# Designing a minibinder against a DUF968 domain-containing protein

The target is a DUF968 domain-containing protein from Falsigemmobacter intermedius.

Target sequence: MSIHPGNLTGAPRRGLKGTTRAPKQSRRKKQGKLDPDYLADVRRLPCVICDAFGFQQKTRTEAHHTFCGRFGQDKTPDRQAIPLCNGHHEGDMETGKIAIHLDKALWVDTYGPDTDFIAITQDAVARLRGET

Starting binder sequence: QSEMEKRRARVRAYVKVQEAMQDPSVTLREARRVYEEYERVNIETAGKRPSEYMRRQYEEYLARRAAAGEEEEQ

Predicted starting complex, target first:
Amino acid sequence: MSIHPGNLTGAPRRGLKGTTRAPKQSRRKKQGKLDPDYLADVRRLPCVICDAFGFQQKTRTEAHHTFCGRFGQDKTPDRQAIPLCNGHHEGDMETGKIAIHLDKALWVDTYGPDTDFIAITQDAVARLRGET
Amino acid sequence: QSEMEKRRARVRAYVKVQEAMQDPSVTLREARRVYEEYERVNIETAGKRPSEYMRRQYEEYLARRAAAGEEEEQ
């Protein structure tokens, strides 16, 4: 039997650590919305706006949970988070960039909907994990 | 022109507005020209004028310069 306990969650965890953790995580999760290992990997990526638009990244990457129109009142799943530096995210440590938490409308008008960057992020996490 | 190229054009124009408004050596005439180019790029690439937030930021900038005694030359 070559399966490993990872079958309990059904998540693709082959070859990467992180996935062998945490009874705490499984204790809170029933909806598939929580994935703290994914968020940790997102924080290891470059800011997706800095990369896409040629900004110099000056602050650590933060994980930003996007909004979709369908999920406006619900938190988006962790696997729909995208990597943003502070200047593009909270904007409380870096100025001069558009921070989505300070001006969502301007951010979206300038860079496009934040949800447009989910697929690129998921691909980057998969590459980071060696799954592509 | 792809959607990403349009977004990049808007980003470049936005950055120039921010640089102009934060640089005390930039004249009001130059700042106006840079902002008008940003408007043009938004209309060309997105079919709409800049957001109300950006318009307010620019108007506040003009008010600060006027309060400091700065006037456009010619």
């Amino acid at each position: 039997m070559s399966i490993h306990p990872g079958n309990l969650t059904g998540a693709p965890r082959r070859g990467l650590k992180g996935t062998t953790r945490a009874p705490k995580q499984s204790r809170r999760k029933k909806q598939g919305k929580l994935d703290p290992d994914y968020l940790a990997d997102v924080r290891r990526l470059p800011c997706v706006i800095c990369d896409a638009f040629g900004f110099q990244q000056k602050t650590r990457t933060e994980a930003h949970h996007t909004f979709c129109g369908r999920f406006g009142q619900d938190k988006t799943p962790d696997r729909q988070a995208i990597p943003l530096c502070n200047g593009h995210h909270e904007g409380d440590m870096e100025t001069g960039k558009i921070a989505i938490h300070l001006d969502k409308a301007l951010w979206v008008d300038t860079y496009g909907p934040d949800t447009d960057f989910i697929a690129i992020t998921q691909d980057a996490v998969a590459r980071l994990r060696g799954e592509t | 022109q792809s959607e990403m190229e349009k977004r990049r054009a808007r980003v470049r124009a936005y950055v120039k507005v921010q640089e102009a408004m934060q640089d005390p050596s930039v004249t009001l005439r130059e700042a106006r020209r840079v902002y008008e180019e940003y408007e043009r790029v938004n209309i060309e690439t997105a079919g709409k004028r800049p957001s109300e937030y950006m318009r307010r930021q620019y108007e506040e900038y003009l008010a600060r310069r006027a309060a400091a005694g700065e006037e456009e030359e010619q």

Every structure and every outcome described here comes from computation, not from an experiment.

## Helix 1 and the loop after helix 2

Problem: What happens with alanine in place of Lys16, on the binder's helix 1?

Solution: The edit is predicted to be beneficial, and it is carried forward. The contacts don't explain why. Neither lysine nor alanine holds a steady contact with the target, and the binder's Tyr53 even loses its packing on the target's Asp103.

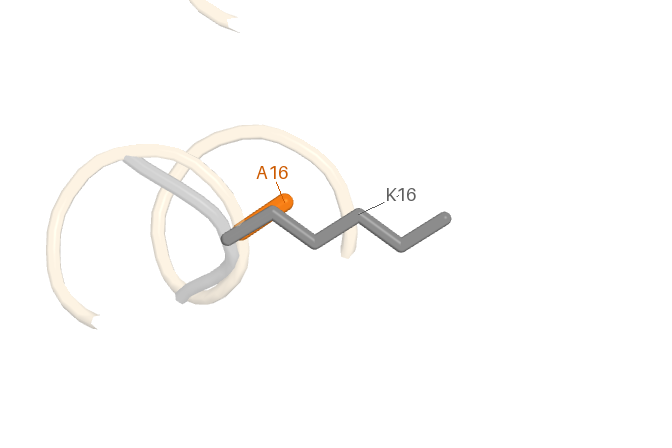
Alanine in place of Lys16, with the old side chain in gray, the new one in orange and target residues in blue; none of the target is near enough to be drawn. Throughout, dashed lines are the polar contacts of just the one model drawn; the discussion ignores those that don't recur across predictions.

Problem: Can helix 1 take valine in place of Arg8 and alanine in place of Arg10, along with aspartate in place of Tyr53 on helix 3?

Solution: This candidate falls far behind the best design so far in silico and is dropped. Arg8 packed on the target's Phe53 and hydrogen-bonded to the backbone of Ala52, Arg10 hydrogen-bonded to the backbone of Asp109, and Tyr53 packed on Leu106. The new model is too uncertain to read contacts from. The edits remove two charged, hydrogen-bonding side chains and an aromatic ring, which probably hurts, but their shares can't be separated.

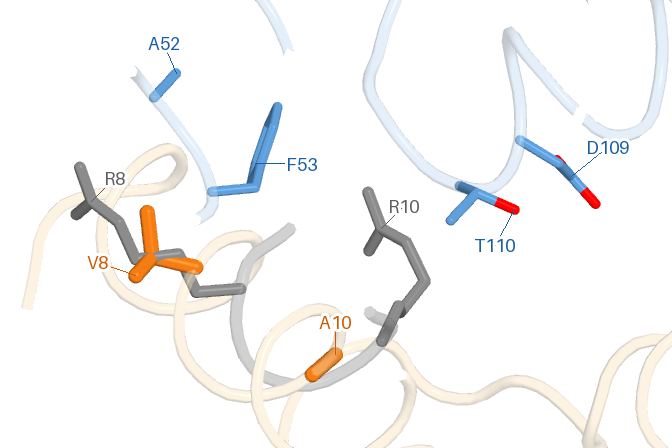
Valine in place of Arg8 and alanine in place of Arg10, near the target's Ala52, Phe53, Asp109 and Thr110.

Problem: How does the binder fare with tryptophan in place of Tyr38 on helix 2, plus alanine in place of Lys48 and proline in place of Ser51 in the loop that follows?

Solution: The set is predicted to be strongly deleterious, so none of it is kept. Lys48 formed a salt bridge with the target's Asp109, while Tyr38 and Ser51 made only marginal contacts. No reliable placement emerges for the new side chains. Alanine can't replace lysine's charge, a likely part of the loss, though the other two edits may contribute.

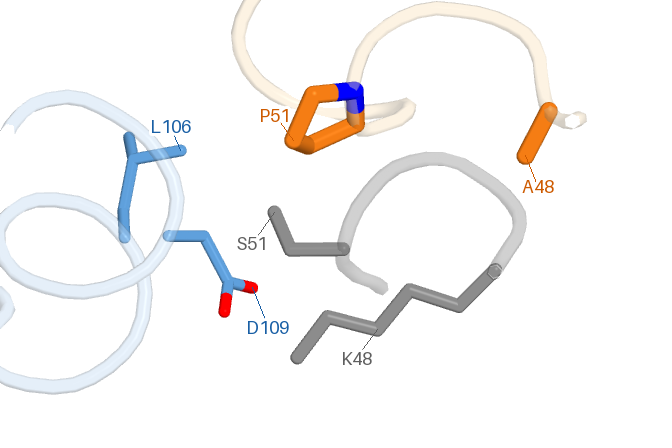
Proline in place of Ser51 and alanine in place of Lys48, beside the target's Leu106 and Asp109.

Problem: Would leucine in place of Tyr14, on helix 1, serve as well as the aromatic ring?

Solution: It underperforms in silico, plainly though not drastically, and Tyr14 stays. The contacts leave this unexplained. Leucine still packs on the target's Ile98, and the binder even gains contacts nearby: Val15 packs on Gly96, Gln18 hydrogen-bonds to the backbone of Gly96, and Gln22 hydrogen-bonds to Thr95.

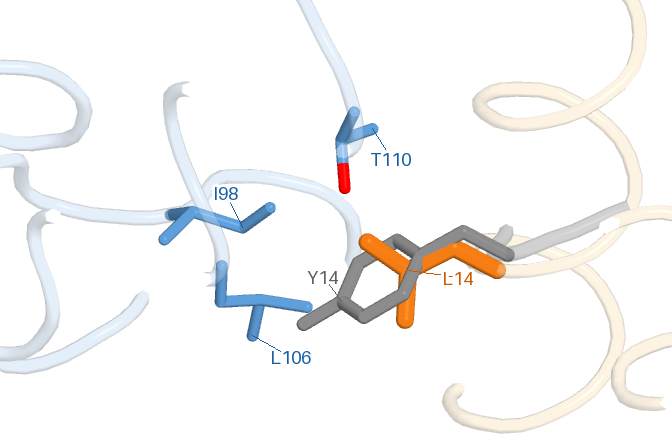
Leucine in place of Tyr14, near the target's Ile98, Leu106 and Thr110.

## The face of helix 1 around Phe53

Problem: What if helix 1 carries isoleucine in place of Arg8 and alanine in place of Val11, with phenylalanine in place of Tyr58 on helix 3?

Solution: The combination is predicted to be far worse than the best design so far, which stands. Arg8 held the target's Phe53 and the backbone of Ala52; Val11 packed on Phe53, Phe55 and Tyr111; Tyr58 touched nothing steadily. The model can't place the edited binder with confidence. Lost polarity at 8 and lost bulk at 11 are both plausible causes, and this trial can't rank them.

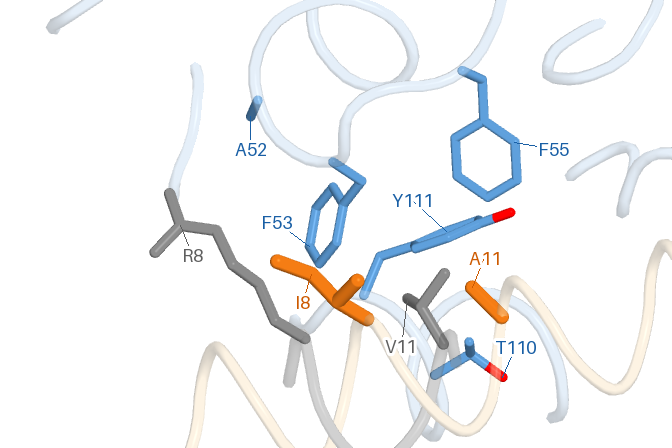
Alanine in place of Val11 and isoleucine in place of Arg8, near the target's Ala52, Phe53, Phe55, Thr110 and Tyr111.

Problem: Is lysine in place of Arg7, on helix 1, close enough in chemistry when paired with phenylalanine in place of Lys48 in the loop?

Solution: The pair is predicted to be strongly deleterious and goes no further. Arg7 packed on the target's Phe53, Tyr111 and Gly112, hydrogen-bonded to the backbone of Tyr111 and formed a salt bridge with Asp116. Lys48 paired with Asp109. The new arrangement is not predicted with any certainty. Phenylalanine has no charge to offer Asp109, which may be costly, but the lysine at 7 could be at fault too.

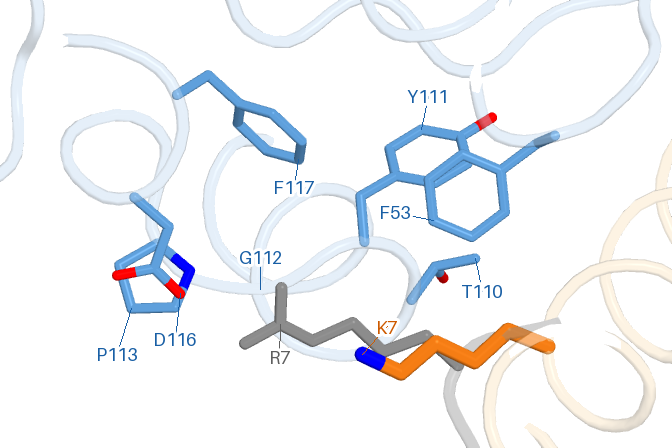
Lysine in place of Arg7, among the target's Phe53, Thr110, Tyr111, Gly112, Pro113, Asp116 and Phe117.

Problem: How much does side-chain size matter at helix 1, with alanine in place of Val11 and glycine in place of Glu73 in the C-terminal tail?

Solution: This candidate underperforms by a wide margin in silico, and the best design so far is unchanged. Alanine keeps packing on the target's Phe53 and Tyr111 but loses Phe55, while Tyr14 gains Leu106. Residue 73 has no steady contact before or after. The smaller side chain probably fills the space less well, though the tail edit came with it.

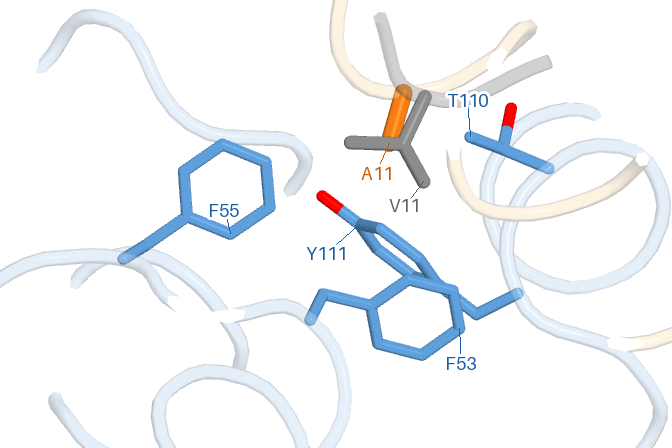
Alanine in place of Val11, near the target's Phe53, Phe55, Thr110 and Tyr111.

Problem: Does tyrosine in place of Met4, near the start of helix 1, make a good partner for an aromatic surface?

Solution: No: this single edit is predicted to be strongly deleterious, and Met4 remains. Methionine packed on the target's Phe53. With tyrosine, the model loses its grip on where the binder sits. A likely reason is that the larger, more rigid ring fits poorly where a flexible methionine did well.

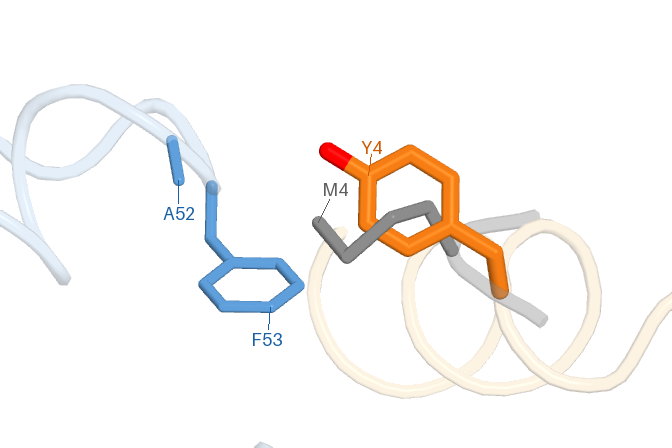
Tyrosine in place of Met4, near the target's Ala52 and Phe53.

## The N-terminus, helix 2 and the middle of helix 1

Problem: Can edits at threonine in place of Ser2, in the N-terminal loop, and leucine in place of Ile43, on helix 2, matter at all?

Solution: Together they are predicted to be beneficial, and both are carried forward. Neither position touches the target steadily, before or after. The visible change is elsewhere: the binder's Tyr14 now also packs on the target's Gly96 and Leu106. How the edits would cause that is unclear, and neither can be credited alone.

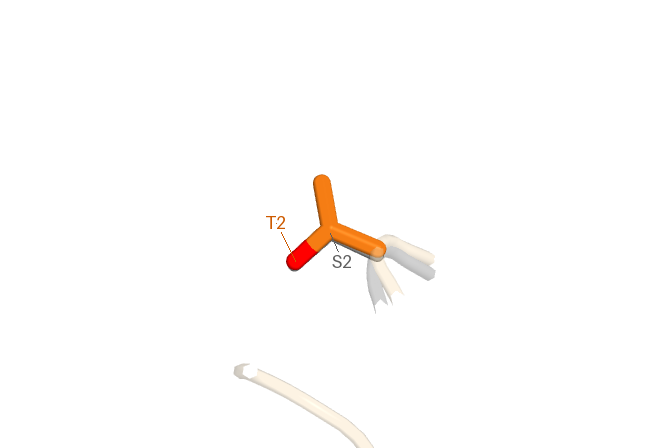
Threonine in place of Ser2, with no target residue close enough to be drawn.

Problem: What does the binder make of lysine in place of Arg8 and alanine in place of Val11 on helix 1, joined by phenylalanine in place of Met54 on helix 3?

Solution: It ranks far below the best design so far in the predictions, and all three edits are dropped. Lysine still packs on the target's Phe53 but loses the hydrogen bond to the backbone of Ala52. Alanine gives up Phe55 and Thr110. Phenylalanine makes only slight contact with Leu106, where Met54 packed. Tyr14 and Tyr53 also leave Leu106, although Ser51 gains it. Less bulk at 11 is one plausible cause among several.

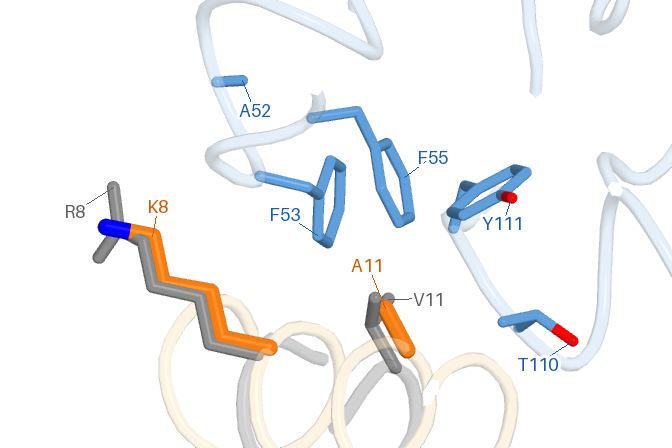
Alanine in place of Val11 and lysine in place of Arg8, near the target's Ala52, Phe53, Phe55, Thr110 and Tyr111.

Problem: And lysine in place of Arg8 by itself?

Solution: Alone, the edit is still predicted to be deleterious, but by a moderate amount; Arg8 stays. Lysine keeps its packing on the target's Phe53 and loses the hydrogen bond to the backbone of Ala52, while Tyr14 comes away from Leu106. Since the positive charge is unchanged, the lost hydrogen bond is a reasonable suspect.

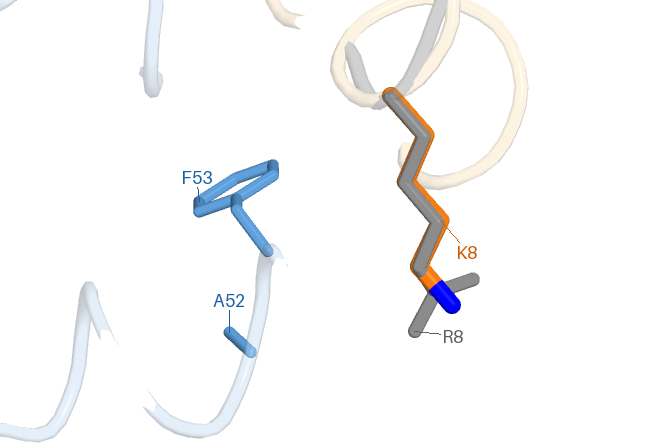
Lysine in place of Arg8, near the target's Ala52 and Phe53.

Problem: And alanine in place of Val11 by itself?

Solution: Here one edit is enough to be strongly deleterious in the predictions, and Val11 is retained. Valine packed on the target's Phe53, Phe55, Thr110 and Tyr111; with alanine, the modelled interface is no longer trustworthy. Alanine is smaller and probably leaves this greasy patch underfilled.

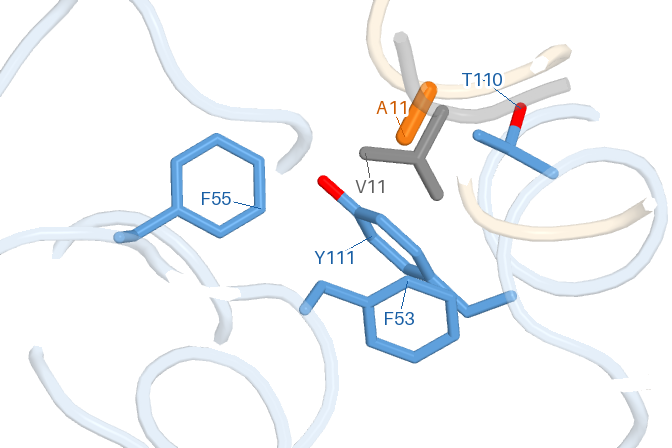
Alanine in place of Val11, near the target's Phe53, Phe55, Thr110 and Tyr111.

## Where helix 2, the loop and helix 3 meet Leu106

Problem: What comes of phenylalanine in place of Asn42 on helix 2, tyrosine in place of Met54 on helix 3 and aspartate in place of Glu71 in the tail?

Solution: The trio outperforms the best design so far in silico, and all three edits are carried forward. Asn42 had no steady contact, whereas Phe42 packs on the target's Leu106 and Asp109. Tyr54 keeps methionine's packing on Leu106, and residue 71 stays clear of the target. Lys48 now packs on Asp109 and Tyr14 on Lys97, while Tyr14 and Tyr53 leave Leu106. The new aromatic surface at 42 probably helps, but the trial doesn't isolate it.

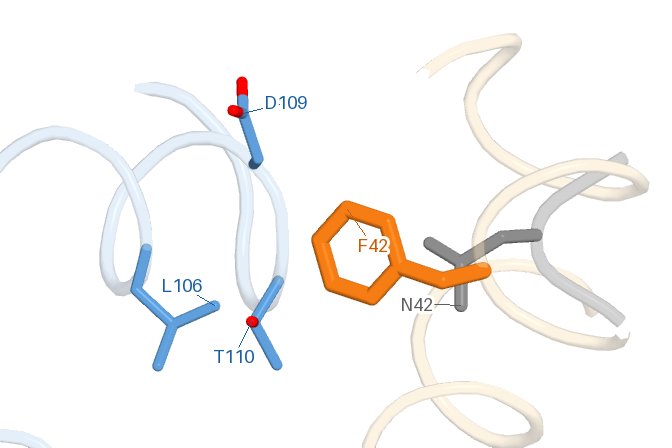
Phenylalanine in place of Asn42, near the target's Leu106, Asp109 and Thr110.

Problem: Could this region be more polar at one point and bulkier at another, with serine in place of Arg8, lysine in place of Phe42 and tryptophan in place of Ser51?

Solution: The candidate is predicted to be far worse, and its edits are discarded. Serine and lysine keep only faint contact with the target's Phe53 and Leu106, respectively. Tryptophan loses both Ser51's hydrogen bond to Asp103 and its packing on Leu106. The whole binder shifts, and Lys48 loses its salt bridge with Asp109. Trading an aromatic ring for a charged chain beside Leu106 likely hurts, among other changes.

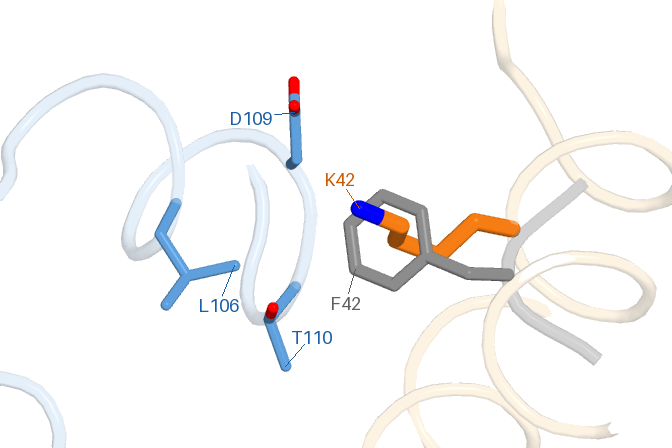
Lysine in place of Phe42, near the target's Leu106, Asp109 and Thr110.

## The first turns of helix 1

Problem: What does reversing a charge do, with glutamate in place of Arg7 and tyrosine in place of Arg8?

Solution: The double edit is predicted to be strongly deleterious, leaving the best design so far in place. Arg7 had its salt bridge with the target's Asp116, its hydrogen bond to the backbone of Tyr111 and its packing; Arg8 packed on Phe53. No dependable interface is modelled afterwards. Glutamate would probably repel Asp116, though tyrosine's part is unknown.

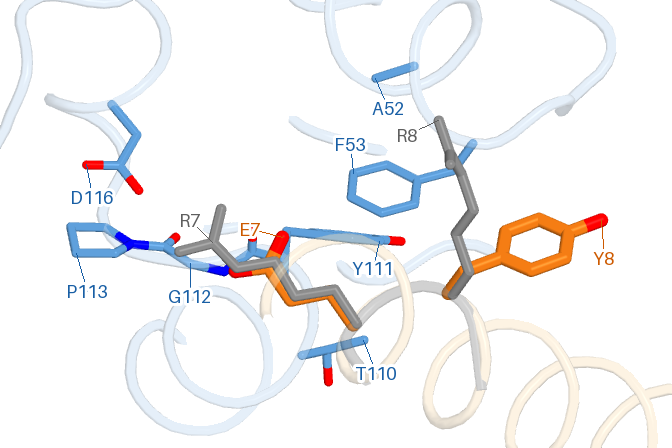
Glutamate in place of Arg7 and tyrosine in place of Arg8, laid onto the earlier design's pose, near the target's Ala52, Phe53, Thr110, Tyr111, Gly112, Pro113 and Asp116.

Problem: Can the helix do with less, taking glycine in place of Met4 and glutamine in place of Arg7?

Solution: In silico it underperforms heavily, and neither edit is kept. Met4 packed on the target's Phe53, and Arg7 served Asp116, Tyr111 and their neighbors. The prediction for the edited pair is too unsure to show what remains. Glycine has no side chain to pack and glutamine no charge for Asp116, so both may contribute.

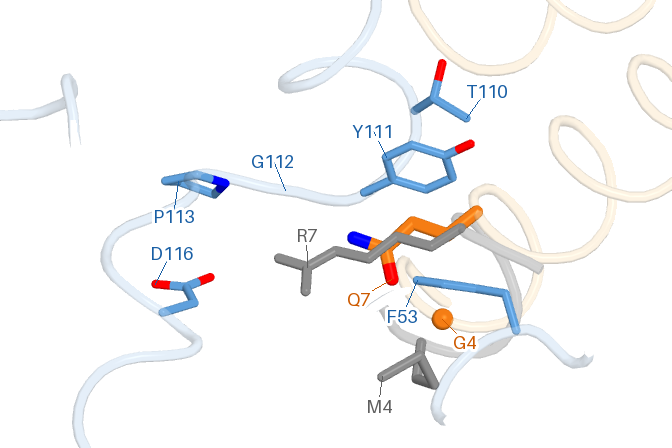
Glutamine in place of Arg7 and glycine in place of Met4, near the target's Phe53, Thr110, Tyr111, Gly112, Pro113 and Asp116.

## Helix 2 and its neighbors

Problem: Will greasy but non-aromatic side chains do on helix 2, with methionine in place of Tyr38 and leucine in place of Phe42?

Solution: They are predicted to be strongly deleterious together, and both aromatics stay. Leucine loses Phe42's packing on the target's Leu106 and only grazes Asp109. Methionine drops Tyr38's already slight contact with Leu106, and Ser51 stops packing there too. Leucine's smaller, non-aromatic surface is a plausible reason, shared with the edit at 38.

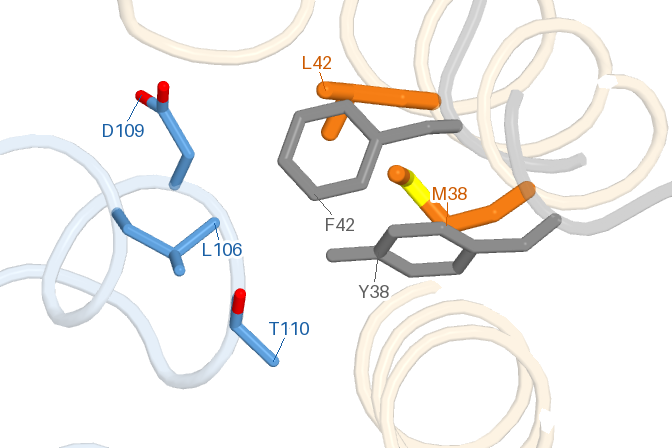
Leucine in place of Phe42 and methionine in place of Tyr38, near the target's Leu106, Asp109 and Thr110.

Problem: Do isoleucine in place of Leu28, on helix 2, and alanine in place of Glu72, in the tail, change anything?

Solution: The pair is predicted to be neutral, so the best design so far is left as it was. Neither position has a steady contact with the target in either version, which fits the lack of effect.

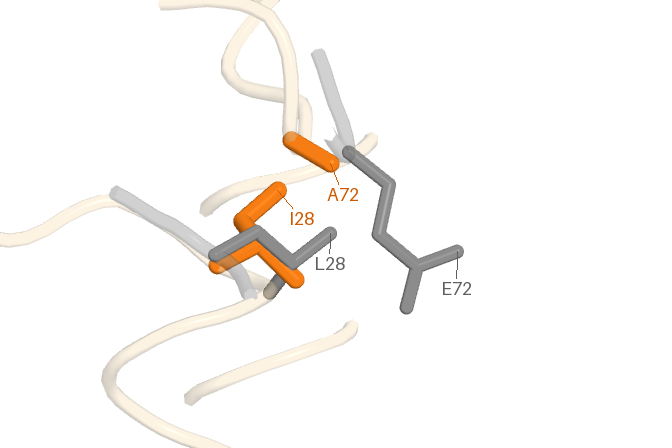
Isoleucine in place of Leu28 and alanine in place of Glu72, with no target residue close enough to be drawn.

Problem: How do glutamine in place of Arg7, phenylalanine in place of Arg8 and threonine in place of Phe42 fare as a set?

Solution: The set is predicted to be strongly deleterious and is not carried forward. It replaces Arg7's contacts with the target's Asp116 and Tyr111, Arg8's packing on Phe53, and Phe42's packing on Leu106 and Asp109. What follows can't be modelled with confidence. Lost charge at 7 and lost aromatic bulk at 42 are likely contributors, not separable here.

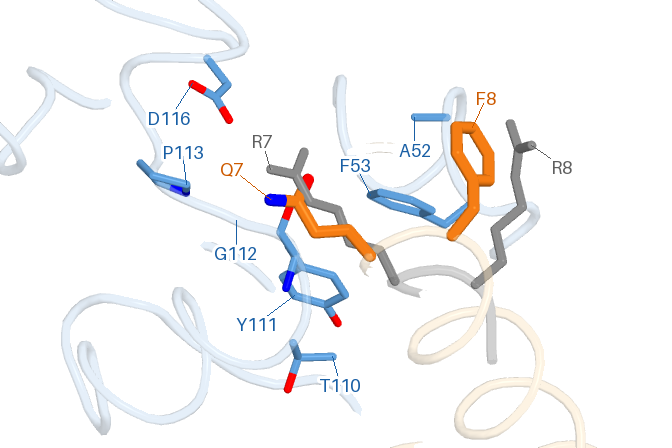
Glutamine in place of Arg7 and phenylalanine in place of Arg8, near the target's Ala52, Phe53, Thr110, Tyr111, Gly112, Pro113 and Asp116.

The overall best design is therefore the one carrying Thr2, Ala16, Phe42, Leu43, Tyr54 and Asp71. It is predicted to outperform the starting design by a large margin, with a confidently modelled interface.

Final binder sequence: QTEMEKRRARVRAYVAVQEAMQDPSVTLREARRVYEEYERVFLETAGKRPSEYYRRQYEEYLARRAAAGEDEEQ

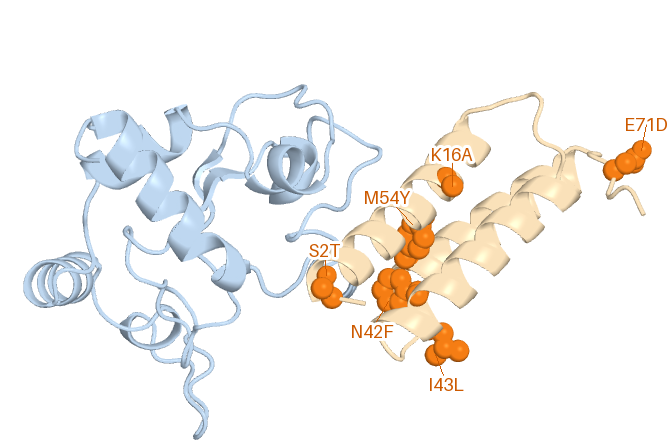
The whole final complex, with the target in pale blue, the binder in pale orange and the side chains that differ from the start as orange spheres.

## What this target wants from a binder

The predictions favor a helix 1 that presents a greasy strip flanked by positive charge. Position 11 needs at least valine's bulk against the target's Phe53, Phe55 and Tyr111; alanine alone is predicted to be costly. Position 4 favors methionine over tyrosine against Phe53, and glycine fared badly in company. Position 14 favors tyrosine over leucine, for reasons the contacts don't show.

Arginine is the safest choice at position 7, where it meets Asp116 and the backbone of Tyr111. Lysine, glutamine and glutamate all did badly there, though always alongside other edits. Arginine is also favored at position 8: lysine alone is a moderate setback, and the uncharged replacements failed only in combinations. In the final model Arg8 packs on Phe53 without the earlier hydrogen bond to Ala52.

On the other side, an aromatic at position 42 appears to suit Leu106 and Asp109, since lysine, leucine and threonine there all belonged to losing sets. Tyr54 packs on Leu106 as well. Lys48 offers a positive charge to Asp109, and a small, polar Ser51 can hydrogen-bond to Asp103; edits at either came only in poor combinations.

What to avoid, on these predictions, is shrinking Val11, putting a bulky ring at position 4, or giving up the charge at position 7. Positions away from the target are freer, yet not always silent: alanine at 16 is predicted to help without touching the target at all.